User: The target is a RusA family crossover junction endodeoxyribonuclease from Alphaproteobacteria, and the binder is a nanobody.

Target sequence: MWPELPIEFNVVGTPVSAQSKNTRAKAEWQEKVLAAAQSEVGYERWALMEERLSVSMYYFPQDPMPGDVDNIVKLTLDALAPNIYTEDHLIDRILVQRFNPEVSFSFADPSDTLVEAMTIGSPVLYVCIDEAPLRDLAQ

Starting design: EVQLVESGGGLVQPGRSLTLSCAASGSISDTDVMGWYRQAPGKQRELVAAIKGDETKYADSVKGRFTISRDNAKNSIYLQMNSLRPEDTALYYCARIGYGEPNGLYWGQGTQVTVSS

Predicted starting complex, target first:
Amino acid sequence: MWPELPIEFNVVGTPVSAQSKNTRAKAEWQEKVLAAAQSEVGYERWALMEERLSVSMYYFPQDPMPGDVDNIVKLTLDALAPNIYTEDHLIDRILVQRFNPEVSFSFADPSDTLVEAMTIGSPVLYVCIDEAPLRDLAQ
Amino acid sequence: EVQLVESGGGLVQPGRSLTLSCAASGSISDTDVMGWYRQAPGKQRELVAAIKGDETKYADSVKGRFTISRDNAKNSIYLQMNSLRPEDTALYYCARIGYGEPNGLYWGQGTQVTVSS
């Protein structure tokens, strides 16, 4: 079965920084990320092997997130290789945005998966893997 | 543990054919993706062809010229390369993406294909 994009999924929990010294917490986070992704795509779907990719992450913490927003990126992306995409060099674009609890926000035209993230409740990380938008840059 | 051993590379003239072979030391599941990648000097490694069960995928640059196949009885995959061009010159790697045990991406050591007059 050939891959279809976008792939969207939600990971319940608090992301762990790659710089954390707690190796068990890092492994548990990566297991959650991969499990959520594989539940969405199944084992019969091919890994993304040659596509140029854009990965978007929207994080909804339960409490104001300490530290830098990019702390959630590396471990999350590493968890998705090689089963979801074969290698990190396929990724041309990363978007990450934190939505601390005190911040008001709204999405224009959110996907069903993004609506579900907001319904599940915090903490939750929404992840979307899609084709890189090179056409937009060449306009 | 899965080990992958490539063979069949060599020096050939443009327009000729080669068959690459890759033998796996362990069983290959129908859910695993087996494939061929290549890396030319100064370039990133790129996918050439892949097979999962009966489904195949090819890079655009090799469609119609290369054919990947699988022989489950021999735990092997093959790459039939026809109408070879100088730009096909590269180190060709066999690869396995396993979704069970062992999970992950596994590489062979590579076999050199050189297409030159």
């Amino acid at each position: 079965m050939w891959p279809e994009l976008p792939i969207e999924f939600n990971v319940v929990g608090t992301p762990v920084s790659a710089q954390s010294k707690n190796t068990r917490a890092k492994a548990e986070w990566q297991e959650k990320v991969l499990a959520a992704a594989q539940s969405e795509v199944g084992y019969e779907r091919w890994a993304l092997m040659e596509e140029r990719l854009s990965v978007s992450m929207y994080y909804f913490p339960q409490d104001p997130m300490p530290g830098d927003v990019d702390n959630i990126v590396k471990l999350t992306l590493d968890a998705l290789a090689p089963n979801i995409y074969t290698e990190d060099h396929l990724i041309d674009r990363i978007l990450v945005q934190r939505f601390n609890p005190e911040v008001s926000f709204s999405f224009a035209d959110p996907s069903d998966t993004l609506v579900e993230a907001m319904t599940i409740g915090s903490p939750v990380l929404y992840v979307c893997i899609d084709e890189a938008p090179l056409r937009d840059l060449a306009q | 543990e899965v080990q992958l051993v490539e063979s069949g590379g060599g020096l050939v003239q443009p327009g000729r054919s080669l068959t690459l072979s890759c033998a796996a030391s362990g069983s290959i599941s129908d859910t695993d993706v087996m494939g061929w990648y290549r890396q030319a000097p100064g370039k990133q490694r790129e996918l050439v062809a892949a097979i999962k069960g009966d489904e195949t995928k090819y890079a655009d640059s090799v469609k119609g010229r290369f054919t990947i196949s699988r022989d489950n009885a021999k735990n092997s995959i093959y790459l039939q390369m026809n109408s070879l061009r100088p730009e096909d010159t590269a180190l060709y790697y066999c690869a396995r993406i396993g979704y069970g045990e062992p999970n992950g991406l596994y590489w062979g050591q590579g076999t050199q294909v050189t297409v030159s007059s």

How does the nanobody sit on the target?

Expert: Every structure and binding outcome here comes from prediction, with nothing measured. Numbering runs sequentially along each chain and follows no antibody scheme.

The nanobody mostly covers loops. Its Val33 in CDR1 and Ala50 in CDR2 rest against target Trp46 and Met49, while Lys52, Glu55 and Lys57 of CDR2 surround that tryptophan. CDR3 meets target Tyr43, Pro82, Asn83 and Thr86. From the framework, Tyr37 and Leu47 touch target Met49, and Arg45 forms a salt bridge with target Glu87.

User: What happens with Thr31 to Asp and Glu55 to Trp in the nanobody?

Expert: This mutant is predicted to bind worse than the starting design. Thr31 only grazes target Tyr43, but Glu55 hydrogen-bonds to target Trp46 and the backbone of Met1. A bulky indole cannot accept hydrogen bonds as a carboxylate does, which may matter, although the mutant has no reliable pose to confirm it.

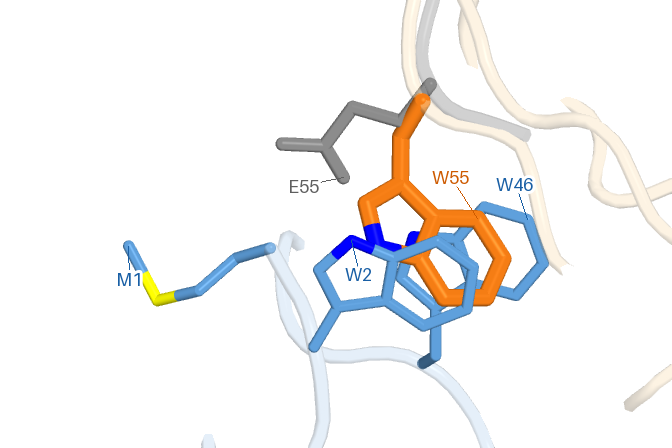
Glu55 to Trp is overlaid on the starting pose near target Met1, Trp2 and Trp46, with the old side chain gray, the new one orange and target residues blue. Dashes in these pictures mark polar contacts in a single prediction; the text follows the consensus of the predictions, so the two can differ.

User: How about Ala50 to Leu with Lys57 to Tyr?

Expert: Predicted affinity decreases. Ala50 lies against target Trp46 and Met49, where leucine may not fit, and tyrosine cannot keep the salt bridges from Lys57 to target Glu50 and Glu51. The new contacts are uncertain, and either mutation could be responsible.

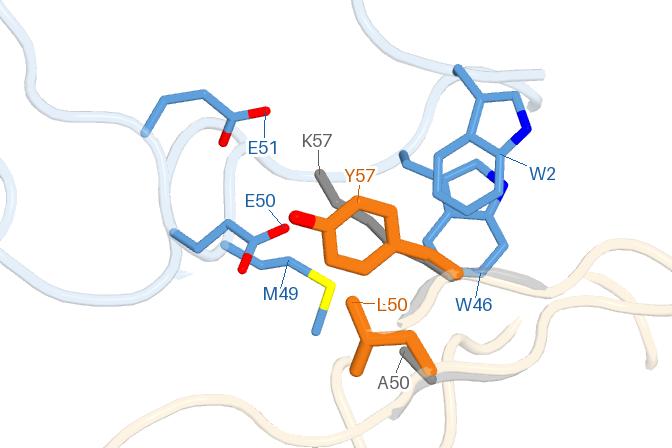
Lys57 to Tyr and Ala50 to Leu are overlaid on the starting pose beside target Trp46, Met49 and Glu50.

User: And Glu55 to Tyr together with Tyr99 to Lys?

Expert: The pair is predicted to weaken binding. Tyr99 leans on target Tyr43 and Asn83 and hydrogen-bonds to the backbone of Ala47. Lysine puts a charge in place of that ring while position 55 loses its carboxylate. Both are plausible costs, but the mutant cannot be placed with confidence.

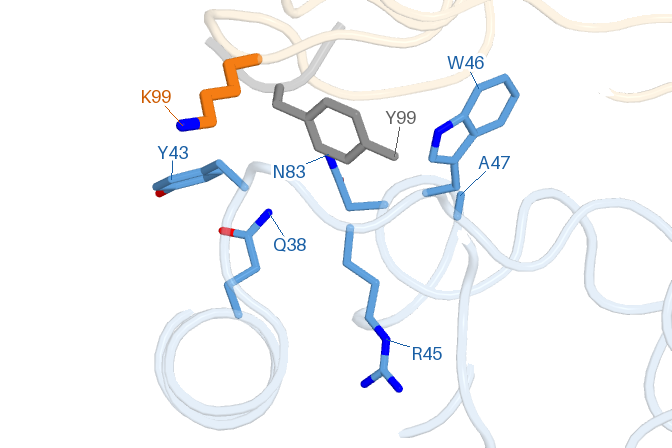
Tyr99 to Lys is overlaid on the starting pose among target Tyr43, Ala47 and Asn83.

User: What do Lys52 to Tyr, Gly98 to His and Tyr99 to Met do?

Expert: The modelled interface deteriorates, leaving no dependable pose. Lys52 donates hydrogen bonds to the target backbone at Tyr43 and Arg45, an arrangement tyrosine probably cannot copy. Gly98 hardly meets target Asn83, but replacing it or the Tyr99 ring could also disturb CDR3.

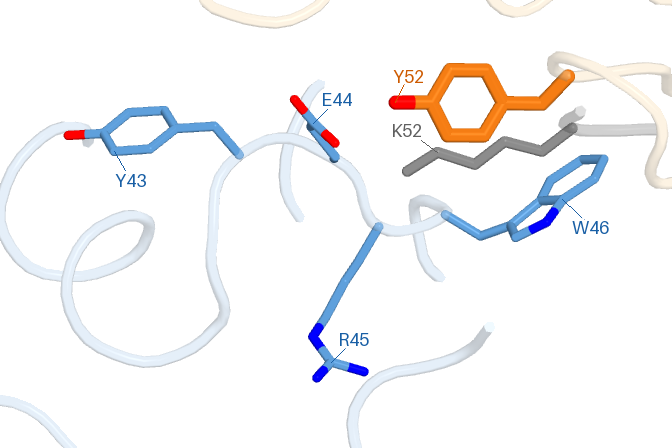
Lys52 to Tyr is shown with target Tyr43, Glu44, Arg45 and Trp46.

User: What about Glu55 to Asp and Asn103 to Val?

Expert: This is expected to be a weaker binder. Aspartate keeps the charge but may be too short to reach target Met1 and Trp46. Valine lacks the polar side chain of Asn103, a residue that hydrogen-bonds to target Asn83. With the placement unresolved, both explanations are inferences.

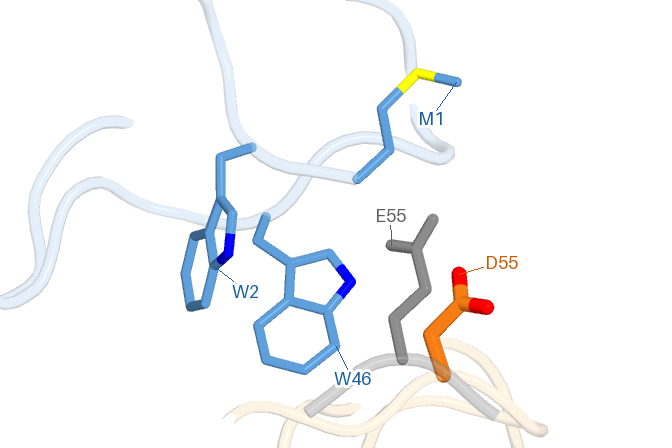
Glu55 to Asp appears beside target Met1, Trp2 and Trp46.

User: Suppose the mutations are Lys52 to Ala and Lys57 to Arg?

Expert: The mutant is predicted to bind worse, so the starting design remains the best design so far. Alanine cannot reach the target backbone as Lys52 does. Arginine keeps the charge that suits target Glu50 and Glu51 but has a different shape, and there is no trustworthy pose to separate these effects.

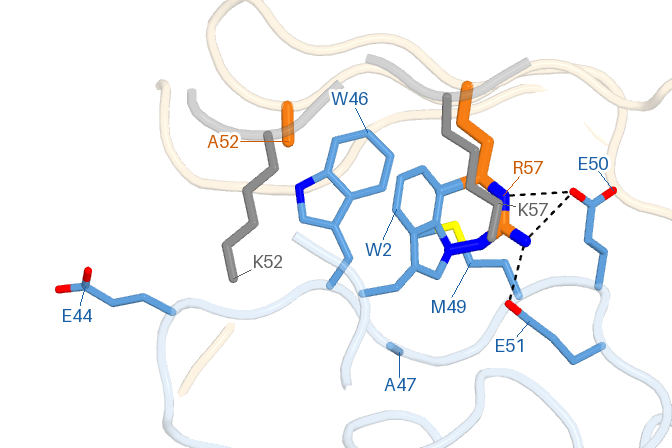
Lys57 to Arg and Lys52 to Ala are drawn with target Glu44, Trp46, Glu50 and Glu51.

User: How does Gly98 to Glu with Tyr99 to Leu fare?

Expert: Predicted affinity increases, making this the best design so far. Glu98 only brushes target Asn83, as glycine does. Leu99 stays against Asn83 but gives up the tyrosine's contacts with target Tyr43 and Ala47.

Nearby, the backbones of binder Gly100 and Glu101 gain hydrogen bonds to target Asn83, while binder Asn103 loses its own. Lys52 also loses its bond to the target's Tyr43 backbone, and Glu55 its packing against target Met1. CDR3 may be settling more favorably around Asn83, though neither mutation can take the credit alone.

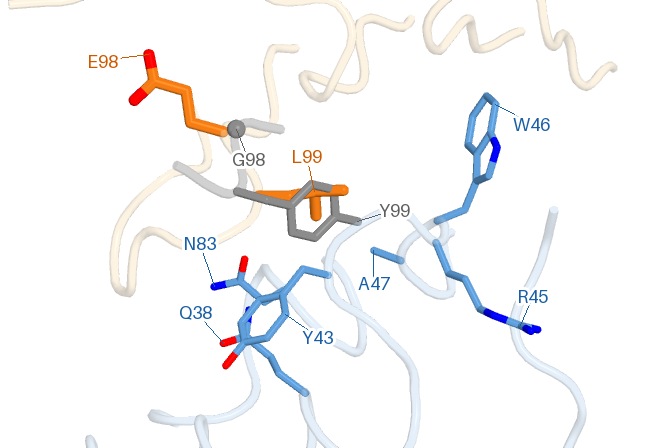
Tyr99 to Leu and Gly98 to Glu are shown near target Tyr43, Ala47 and Asn83.

User: With those carried forward, what about Val33 to Leu, Ile97 to Tyr and Glu101 to Ile?

Expert: Together they are predicted to weaken binding, and no clear pose emerges. Val33 sits against target Trp46 and Met49, and Ile97 against target Pro82 and Thr86, so larger residues may crowd both patches. Glu101 bonds to target Asn83 through its backbone, which makes the effect of isoleucine harder to judge.

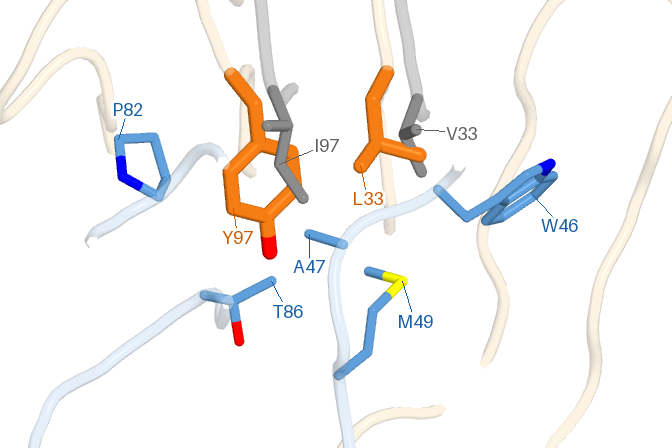
Ile97 to Tyr and Val33 to Leu appear with target Trp46, Met49, Pro82 and Thr86.

User: And Leu99 to Thr, Gly100 to Thr and Gly104 to His?

Expert: This mutant is predicted to bind far worse. Leu99 and the Gly100 backbone both engage target Asn83, while Gly104 skims target Pro82. Replacing two glycines may restrict the loop's shape, and threonine offers less nonpolar surface than leucine. Where the new residues sit is unclear.

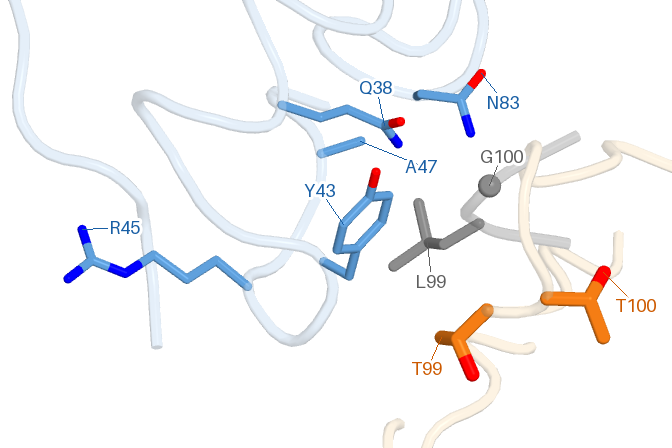
Leu99 to Thr and Gly100 to Thr are drawn near target Tyr43 and Asn83.

User: What comes of Glu101 to Thr with Pro102 to Leu?

Expert: Predicted affinity is about the same, and neither is kept. Thr101 retains the backbone hydrogen bond to target Asn83. Pro102 scarcely reaches the target, whereas leucine contacts its Gln30, Leu34 and Ala79. The contacts do not explain why that extra packing brings no gain.

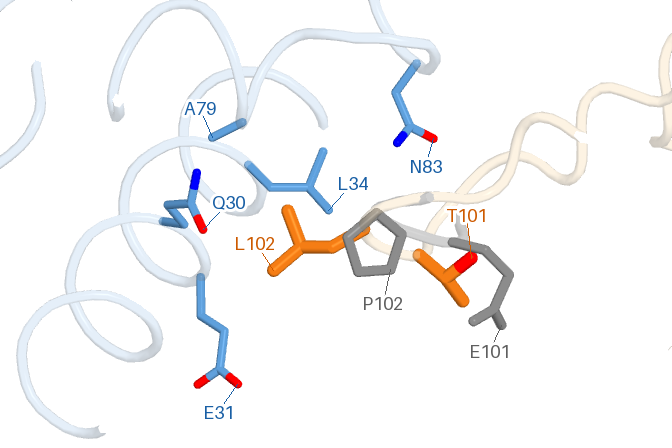
Pro102 to Leu and Glu101 to Thr are shown with target Gln30, Leu34, Ala79 and Asn83.

User: What if Glu101 to Thr is paired with Glu98 to Ile?

Expert: The modelled interface is essentially as good as before, so the best design so far stands. Position 98 goes from a glancing touch on target Asn83 to no consistent contact, and the backbone bond from 101 persists. Neither glutamate side chain seems essential.

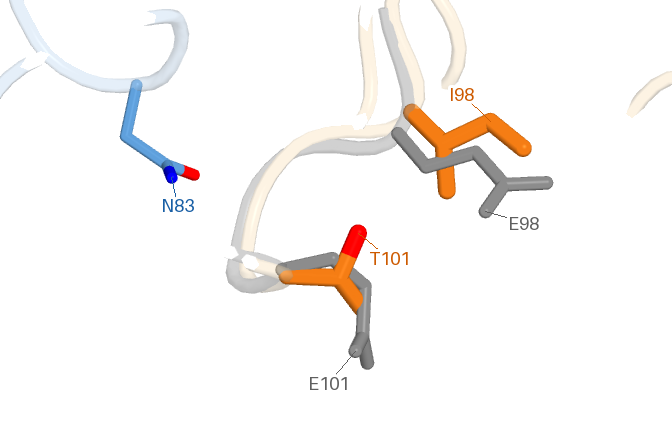
Glu101 to Thr and Glu98 to Ile appear with target Asn83.

User: How about Lys52 to Gln and Gly104 to Thr?

Expert: Predicted affinity decreases sharply. In the best design so far, Lys52 lies along target Trp46 and hydrogen-bonds to the backbone of Glu44. Glutamine is shorter and neutral, and threonine at 104 might strain the loop near target Pro82. The pose is too uncertain to tell which matters.

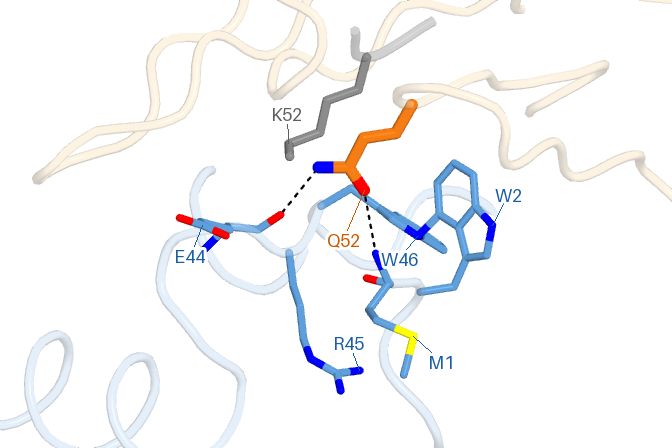
Lys52 to Gln is drawn beside target Glu44, Arg45 and Trp46.

User: What do Val33 to Ile, Lys57 to Phe and Glu101 to Arg give?

Expert: This is expected to be a stronger binder, and all three carry forward. Ile33 keeps target Trp46 and Met49 and adds Ala47, perhaps filling that nonpolar patch more fully. Phe57 gives up the salt bridge to target Glu50, but still touches it and Trp2 and now meets Trp46. Arg101 preserves the backbone bond to target Asn83. Their separate contributions are unknown.

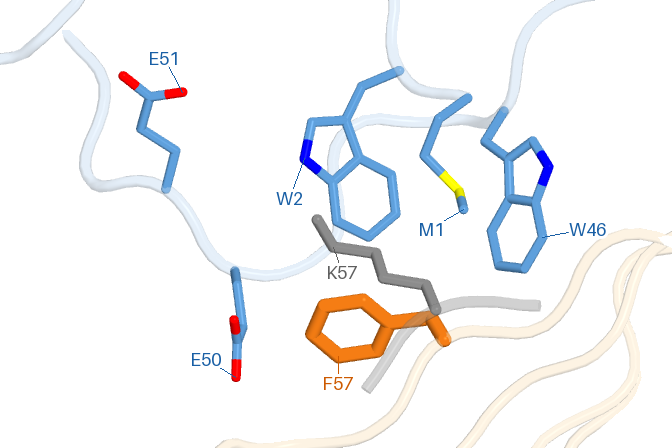
Lys57 to Phe is shown among target Trp2, Trp46 and Glu50.

User: From there, what about Leu99 to Thr and Leu105 to Ile?

Expert: The modelled interface deteriorates markedly. Position 99 shifts from target Asn83 to Tyr43, and position 105 keeps target Pro82 but loses Glu87. Elsewhere, binder Lys52 and Asn103 gain hydrogen bonds to the target backbone, and Pro102 reaches target Leu34. The contacts alone do not explain so large a drop, though a polar residue at 99 may contribute.

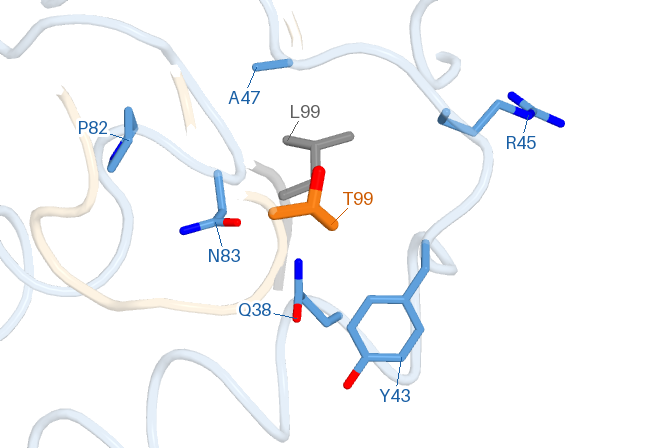
Leu99 to Thr appears near target Tyr43, Pro82 and Asn83.

User: And Ala50 to Leu, Glu55 to Asp and Pro102 to Lys?

Expert: These are predicted to weaken binding greatly, with no convincing placement. Ala50 and Glu55 both contact target Trp46, so crowding at one and shorter reach at the other are again plausible. Pro102 lies at the fringe, by target Leu34 and Asn83, but a cost from lysine cannot be excluded.

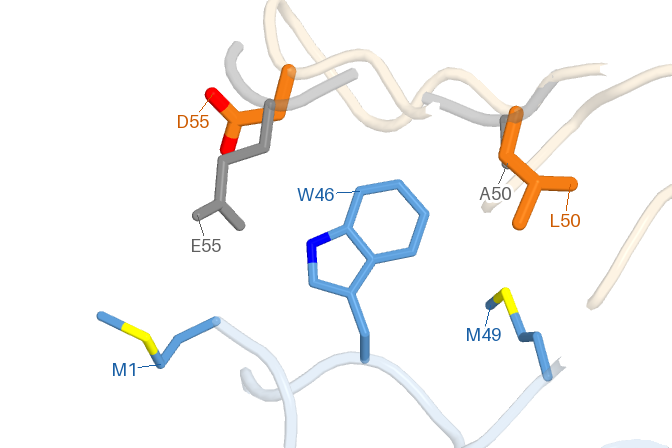
Ala50 to Leu and Glu55 to Asp are drawn with target Met1, Trp46 and Met49.

User: What happens with Phe57 to Lys and Leu99 to Ile?

Expert: The mutant is predicted to bind better and becomes the best design so far. Lys57 restores the salt bridge to target Glu50 while still lying against Trp2 and Trp46. Ile99 contacts target Tyr43 in place of Asn83. Binder Thr31 now also meets Tyr43, and Lys52 trades its hydrogen bond to target Glu44 for packing. Lysine may help by combining charge with a long nonpolar stem, but its effect is not separated from isoleucine's.

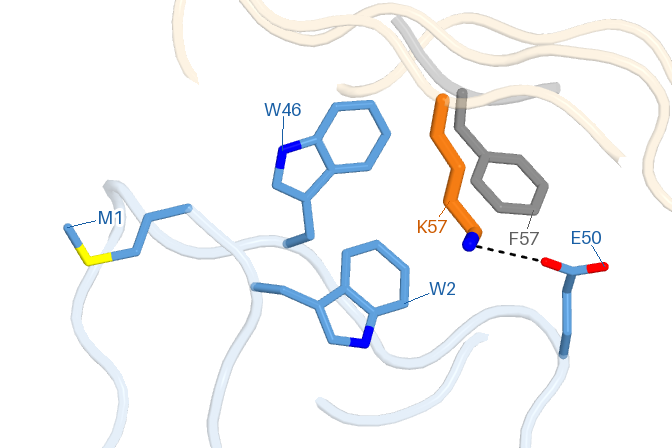
Phe57 to Lys is shown beside target Trp2, Trp46 and Glu50.

User: On that design, what do Thr56 to Val and Leu105 to Met do?

Expert: Predicted affinity hardly moves, so neither is retained. Val56 only skirts target Trp2 and Trp46, much as threonine skirts Trp46. Met105 keeps target Pro82 and swaps Glu87 for Thr86, apparently an even exchange.

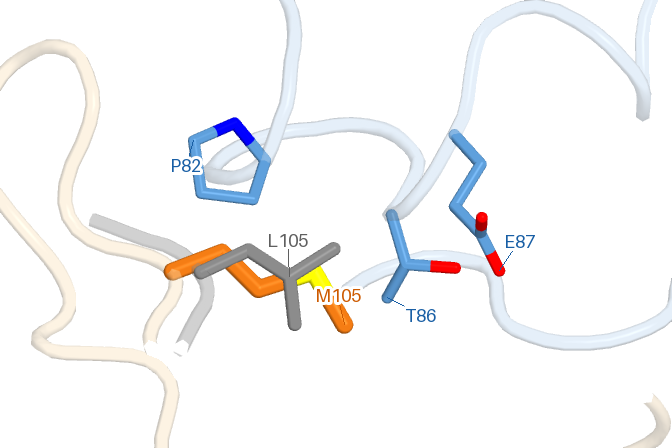
Leu105 to Met appears with target Pro82, Thr86 and Glu87.

User: Which design is best overall?

Expert: It is the one that differs from the start by Val33 to Ile, Gly98 to Glu, Tyr99 to Ile and Glu101 to Arg. It is predicted to bind far better than the starting design, with moderate confidence in the modelled interface.

Final sequence: EVQLVESGGGLVQPGRSLTLSCAASGSISDTDIMGWYRQAPGKQRELVAAIKGDETKYADSVKGRFTISRDNAKNSIYLQMNSLRPEDTALYYCARIEIGRPNGLYWGQGTQVTVSS

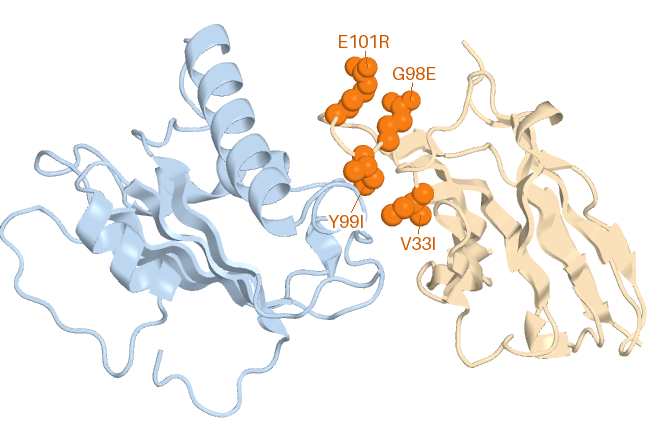
The whole final complex has the target in pale blue, the binder in pale orange and side chains that differ from the start as orange spheres.

User: What does this target want from a binder?

Expert: The predictions favor a close fit around target Trp46 and Met49, with isoleucine at binder position 33 and a small alanine at 50. Around that patch they favor long, charged side chains: Lys52 for the target backbone near Tyr43, Glu55 for target Met1 and Trp46, and Lys57 for target Glu50, although phenylalanine is tolerated at 57. Framework Arg45 pairs with target Glu87.

In CDR3, they favor aliphatic residues at 97 and 105 against target Pro82, isoleucine or leucine at 99, and a backbone at 100 and 101 that can hydrogen-bond to target Asn83. Binder positions 56, 98, 101 and 102 accept some variety.

Every mutant combines several mutations, so the warnings are tentative. The predictions argue against replacing Lys52 or Glu55, enlarging Ala50 or Ile97, putting threonine or lysine at 99, and giving up the glycines at 100 and 104.